Nanobody designs against a DUF4325 domain-containing protein

The target is a DUF4325 domain-containing protein from Gammaproteobacteria: MNIIYHELPSGDLASRNLAIPQRQKIEEAISSQESVIEIDLRSVSSISESYADELFGVLVKTYGQETVLSHMKLVNADDFILHSIASVIKRRSQEFRACA

The starting binder is a nanobody, with residues numbered straight along the chain: QVQLVESGGGLVQAGDSLTLSCAASGRISRIATMGWFRQHPGKEREFVASILIFLDLTYYADSVKGRFTISRDDVKNMVYLQMNSLKPEDTAVYYCAAGNILTISYGEDDFAYWGQGTQVTVSS

Predicted starting complex, target first:
């Protein structure tokens, strides 16, 4: 098991386009099967729904929440950041199962 | 800054049921995951079950699937482990753990807060 540490950009994360390269790093860990990416959110002040959806939601819709959560660890987030991310994960997980 | 207190351990016979409780207090708003580990004599702690609070997801070690159930009472900030069909090999000290972490790929080091442990002994 290989753990890859990654800290998200600091501040207010709002642009969906800026989330794409961050999502691709998580996708690399999923594809490797032996990697877990640890994503440190200590410097994140806010995260928009569109950024959270591009970063985590797209992955959950594609792979399912169990696969995504088995290859990543989200750490050091404030509670409102966790709530925003969880909301996106829940919504996209329902969409994943509906398309199965 | 987070305190965890386990209760409900004891001596039971094989086939019995037992419910463990974990009360969480302090600065709990950032706790994303709570779980149970157990430690057999002379061995390392091993994962038993977890609940991802914001997602309402539960996860179990293969050795306890179908027999153990983790649940949470949000109002009381309590986490429970219902242990059914207990076997002598379930004998261990059970620890409640909590962390600001969202994952299902756990290591022991991922949990910052631990309870004191509660002994469960299952006689044959």

Nothing here was measured in a laboratory: the structures are modelled, and each effect was called from how well a structure prediction model rated the interface.

The first design made three edits to the starting binder: Phe54 to Leu in CDR2, and Ile104 to Leu and Ser105 to Ile in CDR3. Under these edits, the predicted affinity moved upward, and all three were kept. Leu54 still packed on the target's Leu82 and His83 and added Ala86, though Phe54's backbone hydrogen bond to Lys90 was gone. Leu104 kept its backbone pairing with Leu69 and its packing on Glu66 and Leu69. Ser105 had packed on Ser70 and made a backbone hydrogen bond to Lys73; Ile105 packed on Val36, Ser70 and Lys73. The larger nonpolar side chain at 105 may have helped, but the edits were not separated.

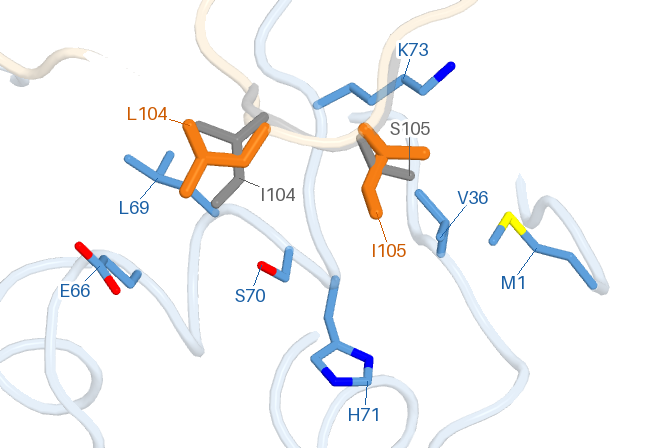
Ser105 to Ile and Ile104 to Leu, with the old side chains in gray, the new ones in orange and target residues including Glu66, Leu69, Ser70 and Lys73 in blue. Only one of the repeated predictions is pictured each time, with dashes for its possible hydrogen bonds; the text goes by what most predictions agree on, which may be fewer bonds.

The next design combined Leu57 to Gln in CDR2 with Asn100 to Tyr and Ile101 to Val in CDR3. After these edits, the binder was predicted to show a loss in affinity relative to the best design so far, so none was carried forward. Gln57 still packed on the target's Gln65, and Val101 still packed on Lys73 and Val75. Asn100's side chain had hydrogen-bonded to the backbone of Ala77; Tyr100 made only marginal contact with Leu74. The contacts do not settle which edit was responsible.

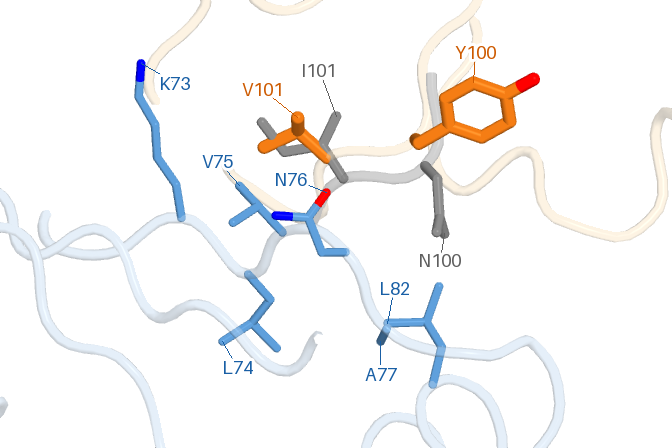
Ile101 to Val and Asn100 to Tyr, near target residues Lys73, Leu74, Val75 and Ala77.

Leu57 to Met was then tried with Asn100 to Val and Asp110 to Lys. Scoring of this trio against the target placed it far below the best design so far in predicted affinity, and it was dropped. Met57 packed on Gln65 and Glu66, slightly more than Leu57 had. Val100 lost the hydrogen bond to the backbone of Ala77. Asp110, in CDR3, had formed a salt bridge with the target's Lys73, despite sitting close to the like-charged Glu38. Lys110 instead set a positive charge against Lys73, and that repulsion is a likely contributor to the loss.

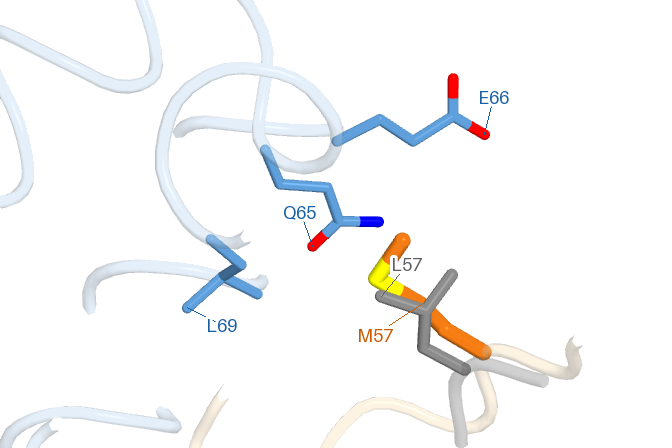
Leu57 to Met, near target residues Gln65, Glu66 and Leu69.

Another design changed Leu52 to Met in CDR2, and Thr103 to Gly and Tyr106 to Leu in CDR3. Under these edits, the predicted affinity moved upward, and all three joined the best design so far. Thr103 had packed on Lys73, and its side chain had hydrogen-bonded to the backbone of Leu69 and Met72; Gly103 kept only faint contact there. In exchange, Met52 packed on Leu69, which Leu52 had hardly reached, and Leu106 packed on Lys73, where Tyr106 had no steady contact. The new nonpolar contacts may have outweighed the lost hydrogen bonds.

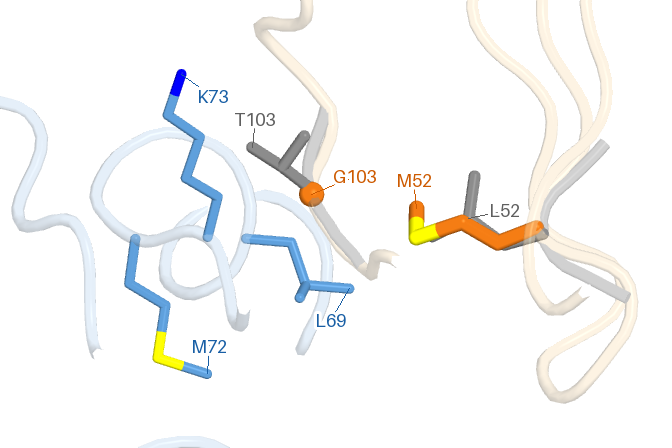
Thr103 to Gly and Leu52 to Met, near target residues Leu69, Met72 and Lys73.

Arg30 to Ser in CDR1, Asp56 to Gly in CDR2 and Asp109 to Glu in CDR3 came next. After these edits, the binder was predicted to show near parity in affinity with the best design so far, which stayed as it was. Arg30 had only grazed the target's Ala77, Asp78 and Asp79, and Ser30 grazed Asp79 alone. Asp56 gave up a marginal contact with Lys90, while Glu109 gained one with Lys73. With so little contact at these positions, there was probably little to lose.

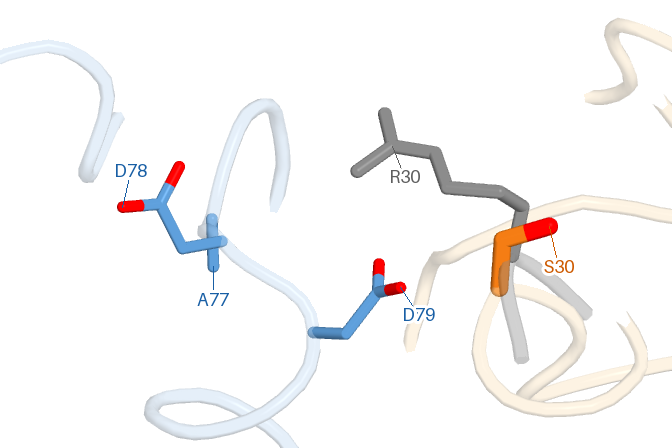
Arg30 to Ser, near target residues Ala77, Asp78 and Asp79.

The following design carried Leu54 to Arg, Asn100 to Arg and Phe111 to Tyr. Scoring of these edits placed the design about level with the best so far in predicted affinity, and they were not adopted. Leu54 had packed on Leu82, His83 and Ala86 of a target helix; Arg54 kept the last two, perhaps because much of its long side chain is hydrocarbon. Arg100 lost the hydrogen bond to the backbone of Ala77 and only skimmed Leu74 and Leu82. Position 111 made no steady contact with either residue.

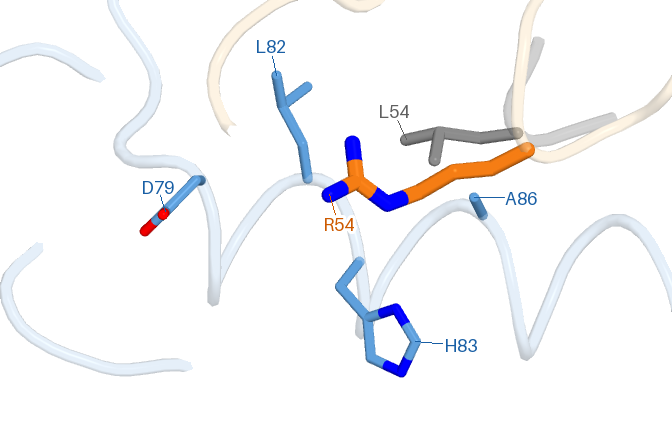
Leu54 to Arg, near target residues Asp79, Leu82, His83 and Ala86.

Leu55 to Met in CDR2 was paired with Leu102 to Thr and Leu104 to Tyr in CDR3. Under these edits, the predicted affinity hardly moved, and the best design so far was left unchanged. Met55 still packed on Ala86 and Ile89 but no longer on Lys90. Thr102 kept its backbone pairing with Leu74 and its packing there, while losing Leu82. Tyr104 kept the backbone pairing with Leu69 and the packing on Glu66 and Leu69, and it added packing on and a hydrogen bond to Gln65. That polar gain may have offset the smaller losses.

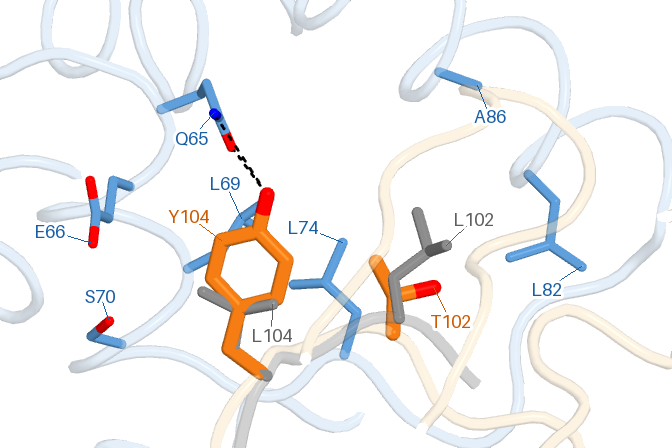
Leu104 to Tyr and Leu102 to Thr, near target residues Gln65, Glu66, Leu69, Leu74 and Leu82.

The next set was Leu57 to Phe, Leu104 to Asn and Leu106 to Val. After these edits, the binder was predicted to show a loss in affinity relative to the best design so far, and they were discarded. Phe57 moved from Gln65 to Leu69 while keeping Glu66. Asn104 made more hydrogen bonds, pairing through its backbone with Leu69 and Met72 and reaching the backbone of Ser70 with its side chain, but it no longer packed on Glu66 or Leu69. Val106 lost Lys73. A polar side chain in place of a nonpolar one beside Leu69 may be part of the reason.

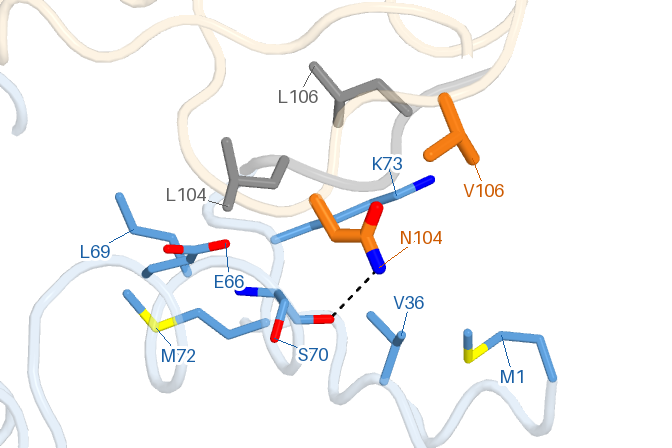
Leu104 to Asn and Leu106 to Val, near target residues Glu66, Leu69, Ser70, Met72 and Lys73.

Leu54 to Ile, Gly103 to Asp and Ile105 to Gly were tried together. Scoring of these edits placed the design far below the best so far in predicted affinity, and they were rejected. Before the change, Leu54 packed on Leu82, His83 and Ala86, Ile105 packed on Ser70, and Gly103 lay lightly against Leu69, Met72 and Lys73. The model could not place the edited binder reliably, so its new contacts cannot be read. Glycine does leave position 105 without a side chain to pack, which may have contributed.

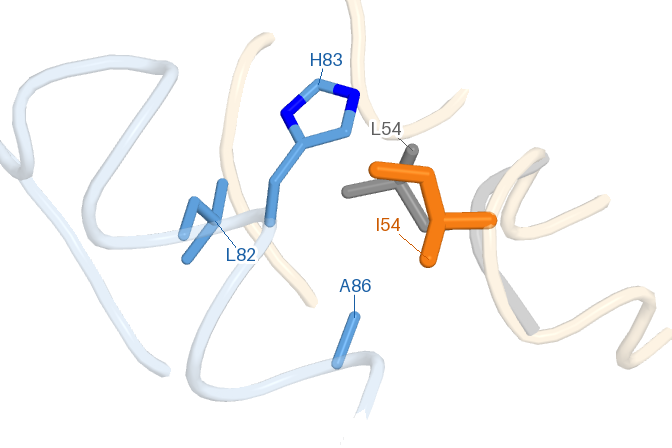
Leu54 to Ile, with the variant laid onto the earlier design's pose near target residues Leu82, His83 and Ala86.

Arg30 to Gly, Leu55 to Pro and Leu102 to Tyr made up another design. Under these edits, the predicted affinity moved sharply downward, and the best design so far stood. Tyr102 kept its backbone pairing with Leu74 and packed more widely, on Leu69, Leu74, Leu82 and Ala86. Gly30 still grazed Asp79. Leu55, however, had packed on Ala86, Ile89 and Lys90, and Pro55 made no steady contact at all. Losing that nonpolar packing is the likeliest reason the contacts offer.

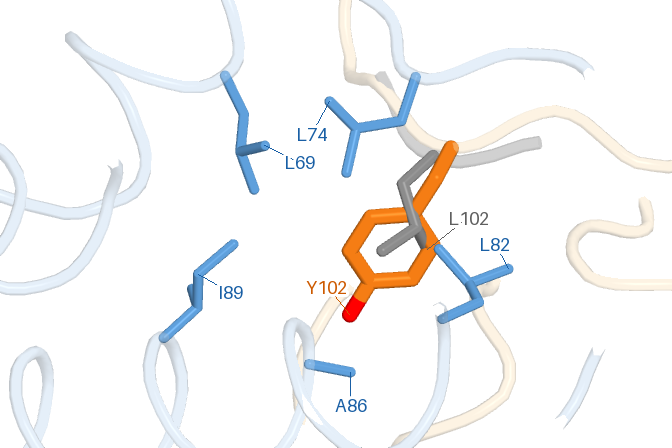
Leu102 to Tyr, near target residues Leu69, Leu74, Leu82, Ala86 and Ile89.

Position 55 was changed again, Leu55 to Trp, alongside Leu104 to Pro and Ile105 to Phe. After these edits, the binder was predicted to show a large loss in affinity relative to the best design so far, and none was kept. Trp55 packed on Gln65, Leu69, Ala86 and Ile89. Phe105 left Ser70 for Met1 and Val36, and Met52 and Leu106 lost their packing on the target. Pro104 lost the backbone pairing with Leu69. Proline has no backbone N-H to offer, which may explain that loss and some of the decline.

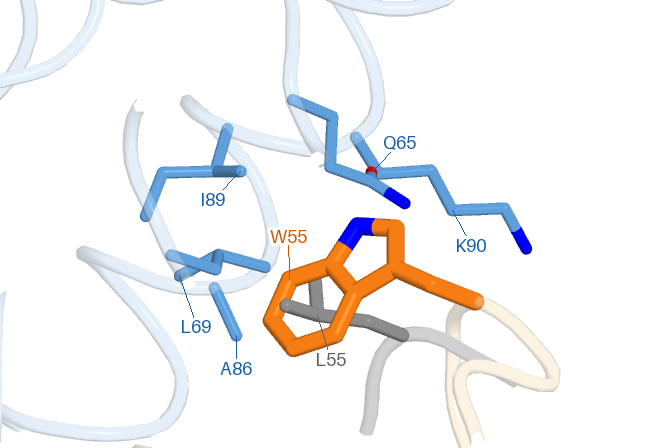
Leu55 to Trp, near target residues Gln65, Leu69, Ala86, Ile89 and Lys90.

Arg30 to Ser returned, now with Ile53 to Val in CDR2 and Gly99 to Ser in CDR3. Scoring of these edits placed the design above the best so far in predicted affinity, and all three were carried forward. Ser30 made only marginal contact with Asp79 and Leu82, and positions 53 and 99 had no steady contact before or after. Nearby, Ser29 gained a backbone hydrogen bond to His83 and Ala32 packed on Leu82, while Asn100 lost its bond to the backbone of Ala77. The edited residues' own contacts do not explain the gain.

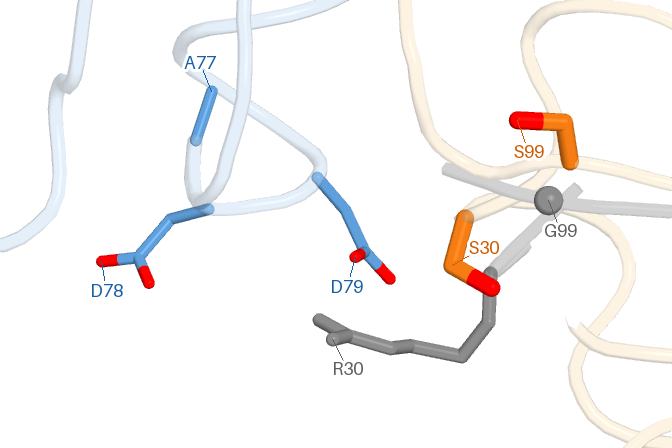
Arg30 to Ser and Gly99 to Ser, near target residues Ala77, Asp78 and Asp79.

Arg27 to Ile in CDR1 was then combined with Leu102 to Tyr and Leu104 to Val. Under these edits, the predicted affinity moved far downward, so they were set aside. Ile27 could not keep Arg27's salt bridge with the target's Asp79. Tyr102 held the same contacts as Leu102, with Leu74 and Leu82. Val104 packed on Leu69 and Ser70 but lost the backbone pairing with Leu69, which may have mattered most, though the edits were not tested apart.

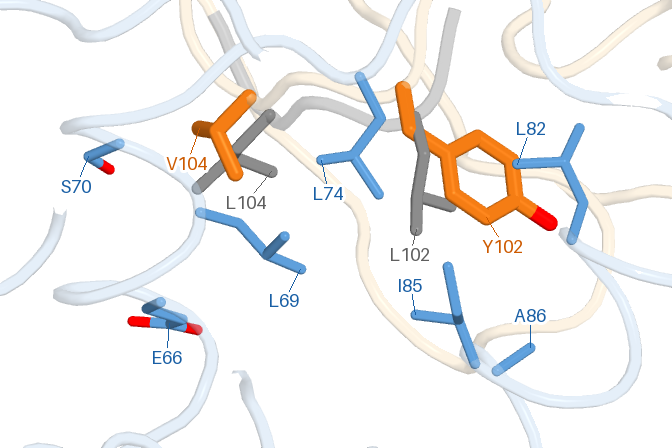
Leu102 to Tyr and Leu104 to Val, near target residues Leu69, Ser70, Leu74 and Leu82.

The next design held Ile28 to Thr, Met52 to Val and Asp56 to Gly. After these edits, the binder was predicted to show approximate parity in affinity with the best design so far, which was retained. Positions 28 and 56 had no steady contact with the target either way. Met52 had packed on Leu69, and the shorter Val52 did not, so that contact seems to add little by itself.

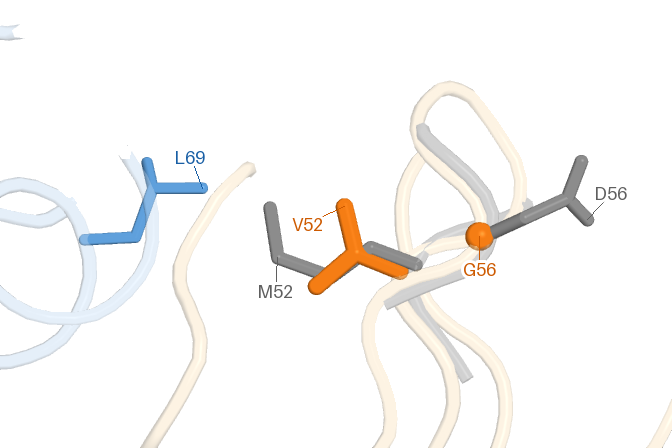
Met52 to Val and Asp56 to Gly, near target residue Leu69.

Three CDR3 edits followed: Ile101 to Lys, Leu102 to Phe and Ile105 to Val. Scoring of these edits placed the design roughly level with the best so far in predicted affinity, and they were not taken up. Lys101 kept Val75, lost Lys73 and formed a salt bridge with Glu38, as its positive charge allows. Phe102 kept its backbone pairing and extended its packing to Leu69, Ala86 and Ile89. Val105 still packed on Ser70. Contacts from Arg27, Ser29 and Ala32 in CDR1 were lost, which may have balanced these gains.

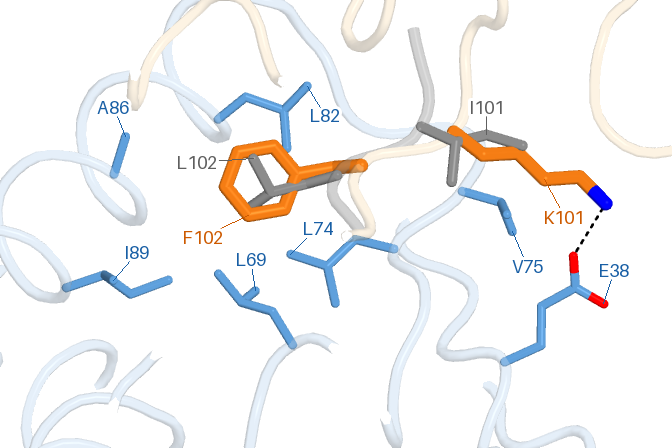
Leu102 to Phe and Ile101 to Lys, near target residues Glu38, Leu69, Leu74, Val75 and Ala86.

Arg27 to Glu, Ser30 to Gly and Leu54 to Phe were tested next. Under these edits, the predicted affinity stayed about where it was, and the best design so far did not change. Glu27 lost the salt bridge with Asp79, as expected when both residues are negative. Gly30 grazed Asp79 and Leu82 just as Ser30 had. Phe54, also nonpolar, packed on the same Leu82, His83 and Ala86 as Leu54, which may have helped hold the level.

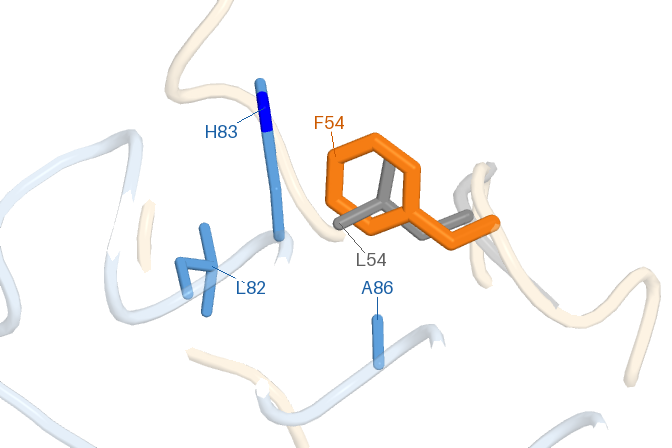
Leu54 to Phe, near target residues Leu82, His83 and Ala86.

Leu102 to Phe came back with Leu55 to Lys and Ile105 to His. After these edits, the binder was predicted to show a large loss in affinity relative to the best design so far, and they were dropped. Phe102 again packed broadly, as it had in the design with Lys101 and Val105, so it is unlikely to be the cause alone. His105 still packed on Ser70. Lys55 hydrogen-bonded to Gln65 but kept only Ile89 of Leu55's packing. A charged side chain there, where the target also presents Lys90, is a plausible culprit.

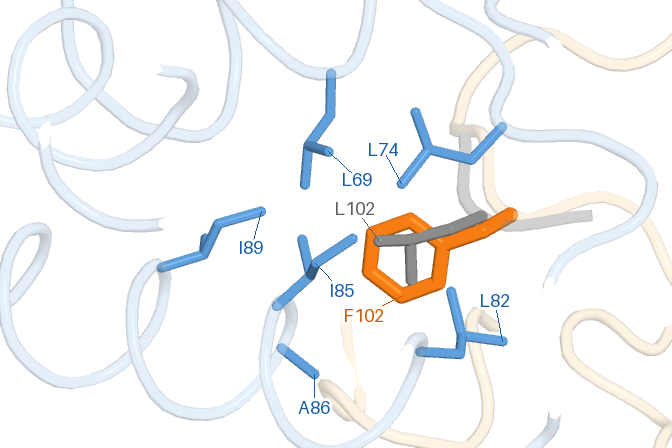
Leu102 to Phe, near target residues Leu69, Leu74, Leu82, Ala86 and Ile89.

The last design changed Ser29 to Tyr in CDR1, and Leu104 to Trp and Asp110 to Tyr in CDR3. Scoring of these edits placed the design below the best so far in predicted affinity, and they were not kept. Tyr29 packed on Asp79 and His83 and hydrogen-bonded to His83 through both backbone and side chain. Trp104 lost its pairing with and packing on Leu69, touching Ser70 instead. Tyr110 packed on Lys73, but its neutral side chain could not replace Asp110's salt bridge, a likely part of the loss.

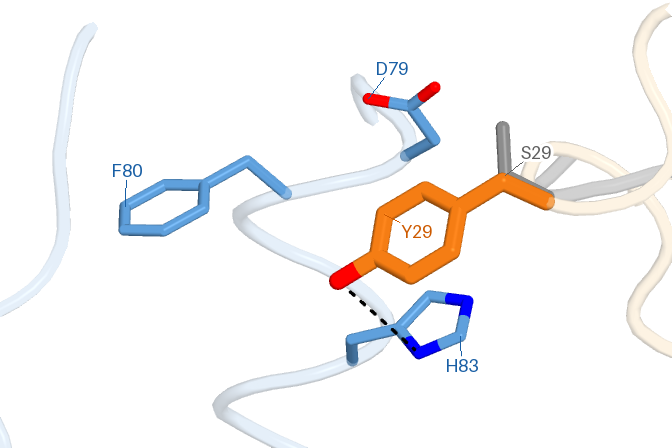
Ser29 to Tyr, near target residues Asp79, Phe80 and His83.

The overall best was therefore the design that brought in Ser30, Val53 and Ser99 on top of Met52, Leu54, Gly103, Leu104, Ile105 and Leu106. It was predicted to be far better than the starting binder: QVQLVESGGGLVQAGDSLTLSCAASGRISSIATMGWFRQHPGKEREFVASIMVLLDLTYYADSVKGRFTISRDDVKNMVYLQMNSLKPEDTAVYYCAASNILGLILGEDDFAYWGQGTQVTVSS

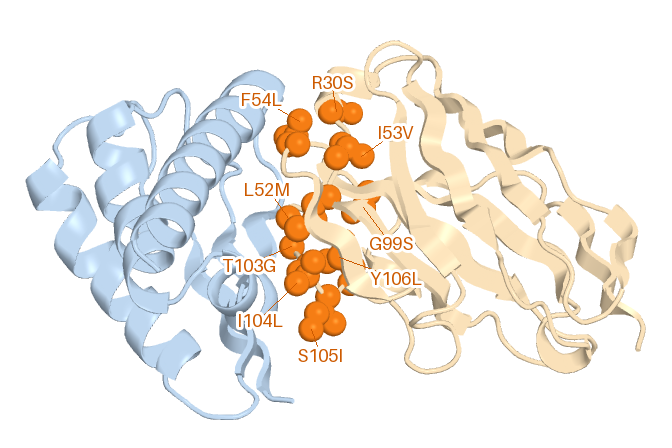
The whole final complex, with the target in pale blue, the binder in pale orange and the side chains that differ from the start as orange spheres.

What the predictions favor is a mostly nonpolar binder surface, held in register by backbone pairing and edged with a few well-placed charges. Position 55 carries much of it: a flexible nonpolar side chain, Leu or Met, suits the target's Ala86 and Ile89, while designs with Pro, Trp or Lys there fell far behind. Position 104 should pack on Leu69 and keep its backbone pairing; Leu served best and Tyr was tolerated, whereas designs with Asn, Val, Trp or Pro lost ground. At 105, Ile or Val beside Ser70 is favored over Gly, Phe or His. Position 54 is more forgiving, since Leu, Phe and Arg all held up against Leu82, His83 and Ala86. Position 102 accepted Thr and Phe in some designs; Tyr appeared only in poor ones, always with other suspects.

Asp110 is worth keeping opposite Lys73, because both designs that replaced it fell. Leu57 is also best left alone, as every design that changed it did worse, although other edits came along each time. Arg27's salt bridge with Asp79 looks dispensable, and position 30 can be small. Nearly all these edits came in threes, so the lessons about single positions remain tentative.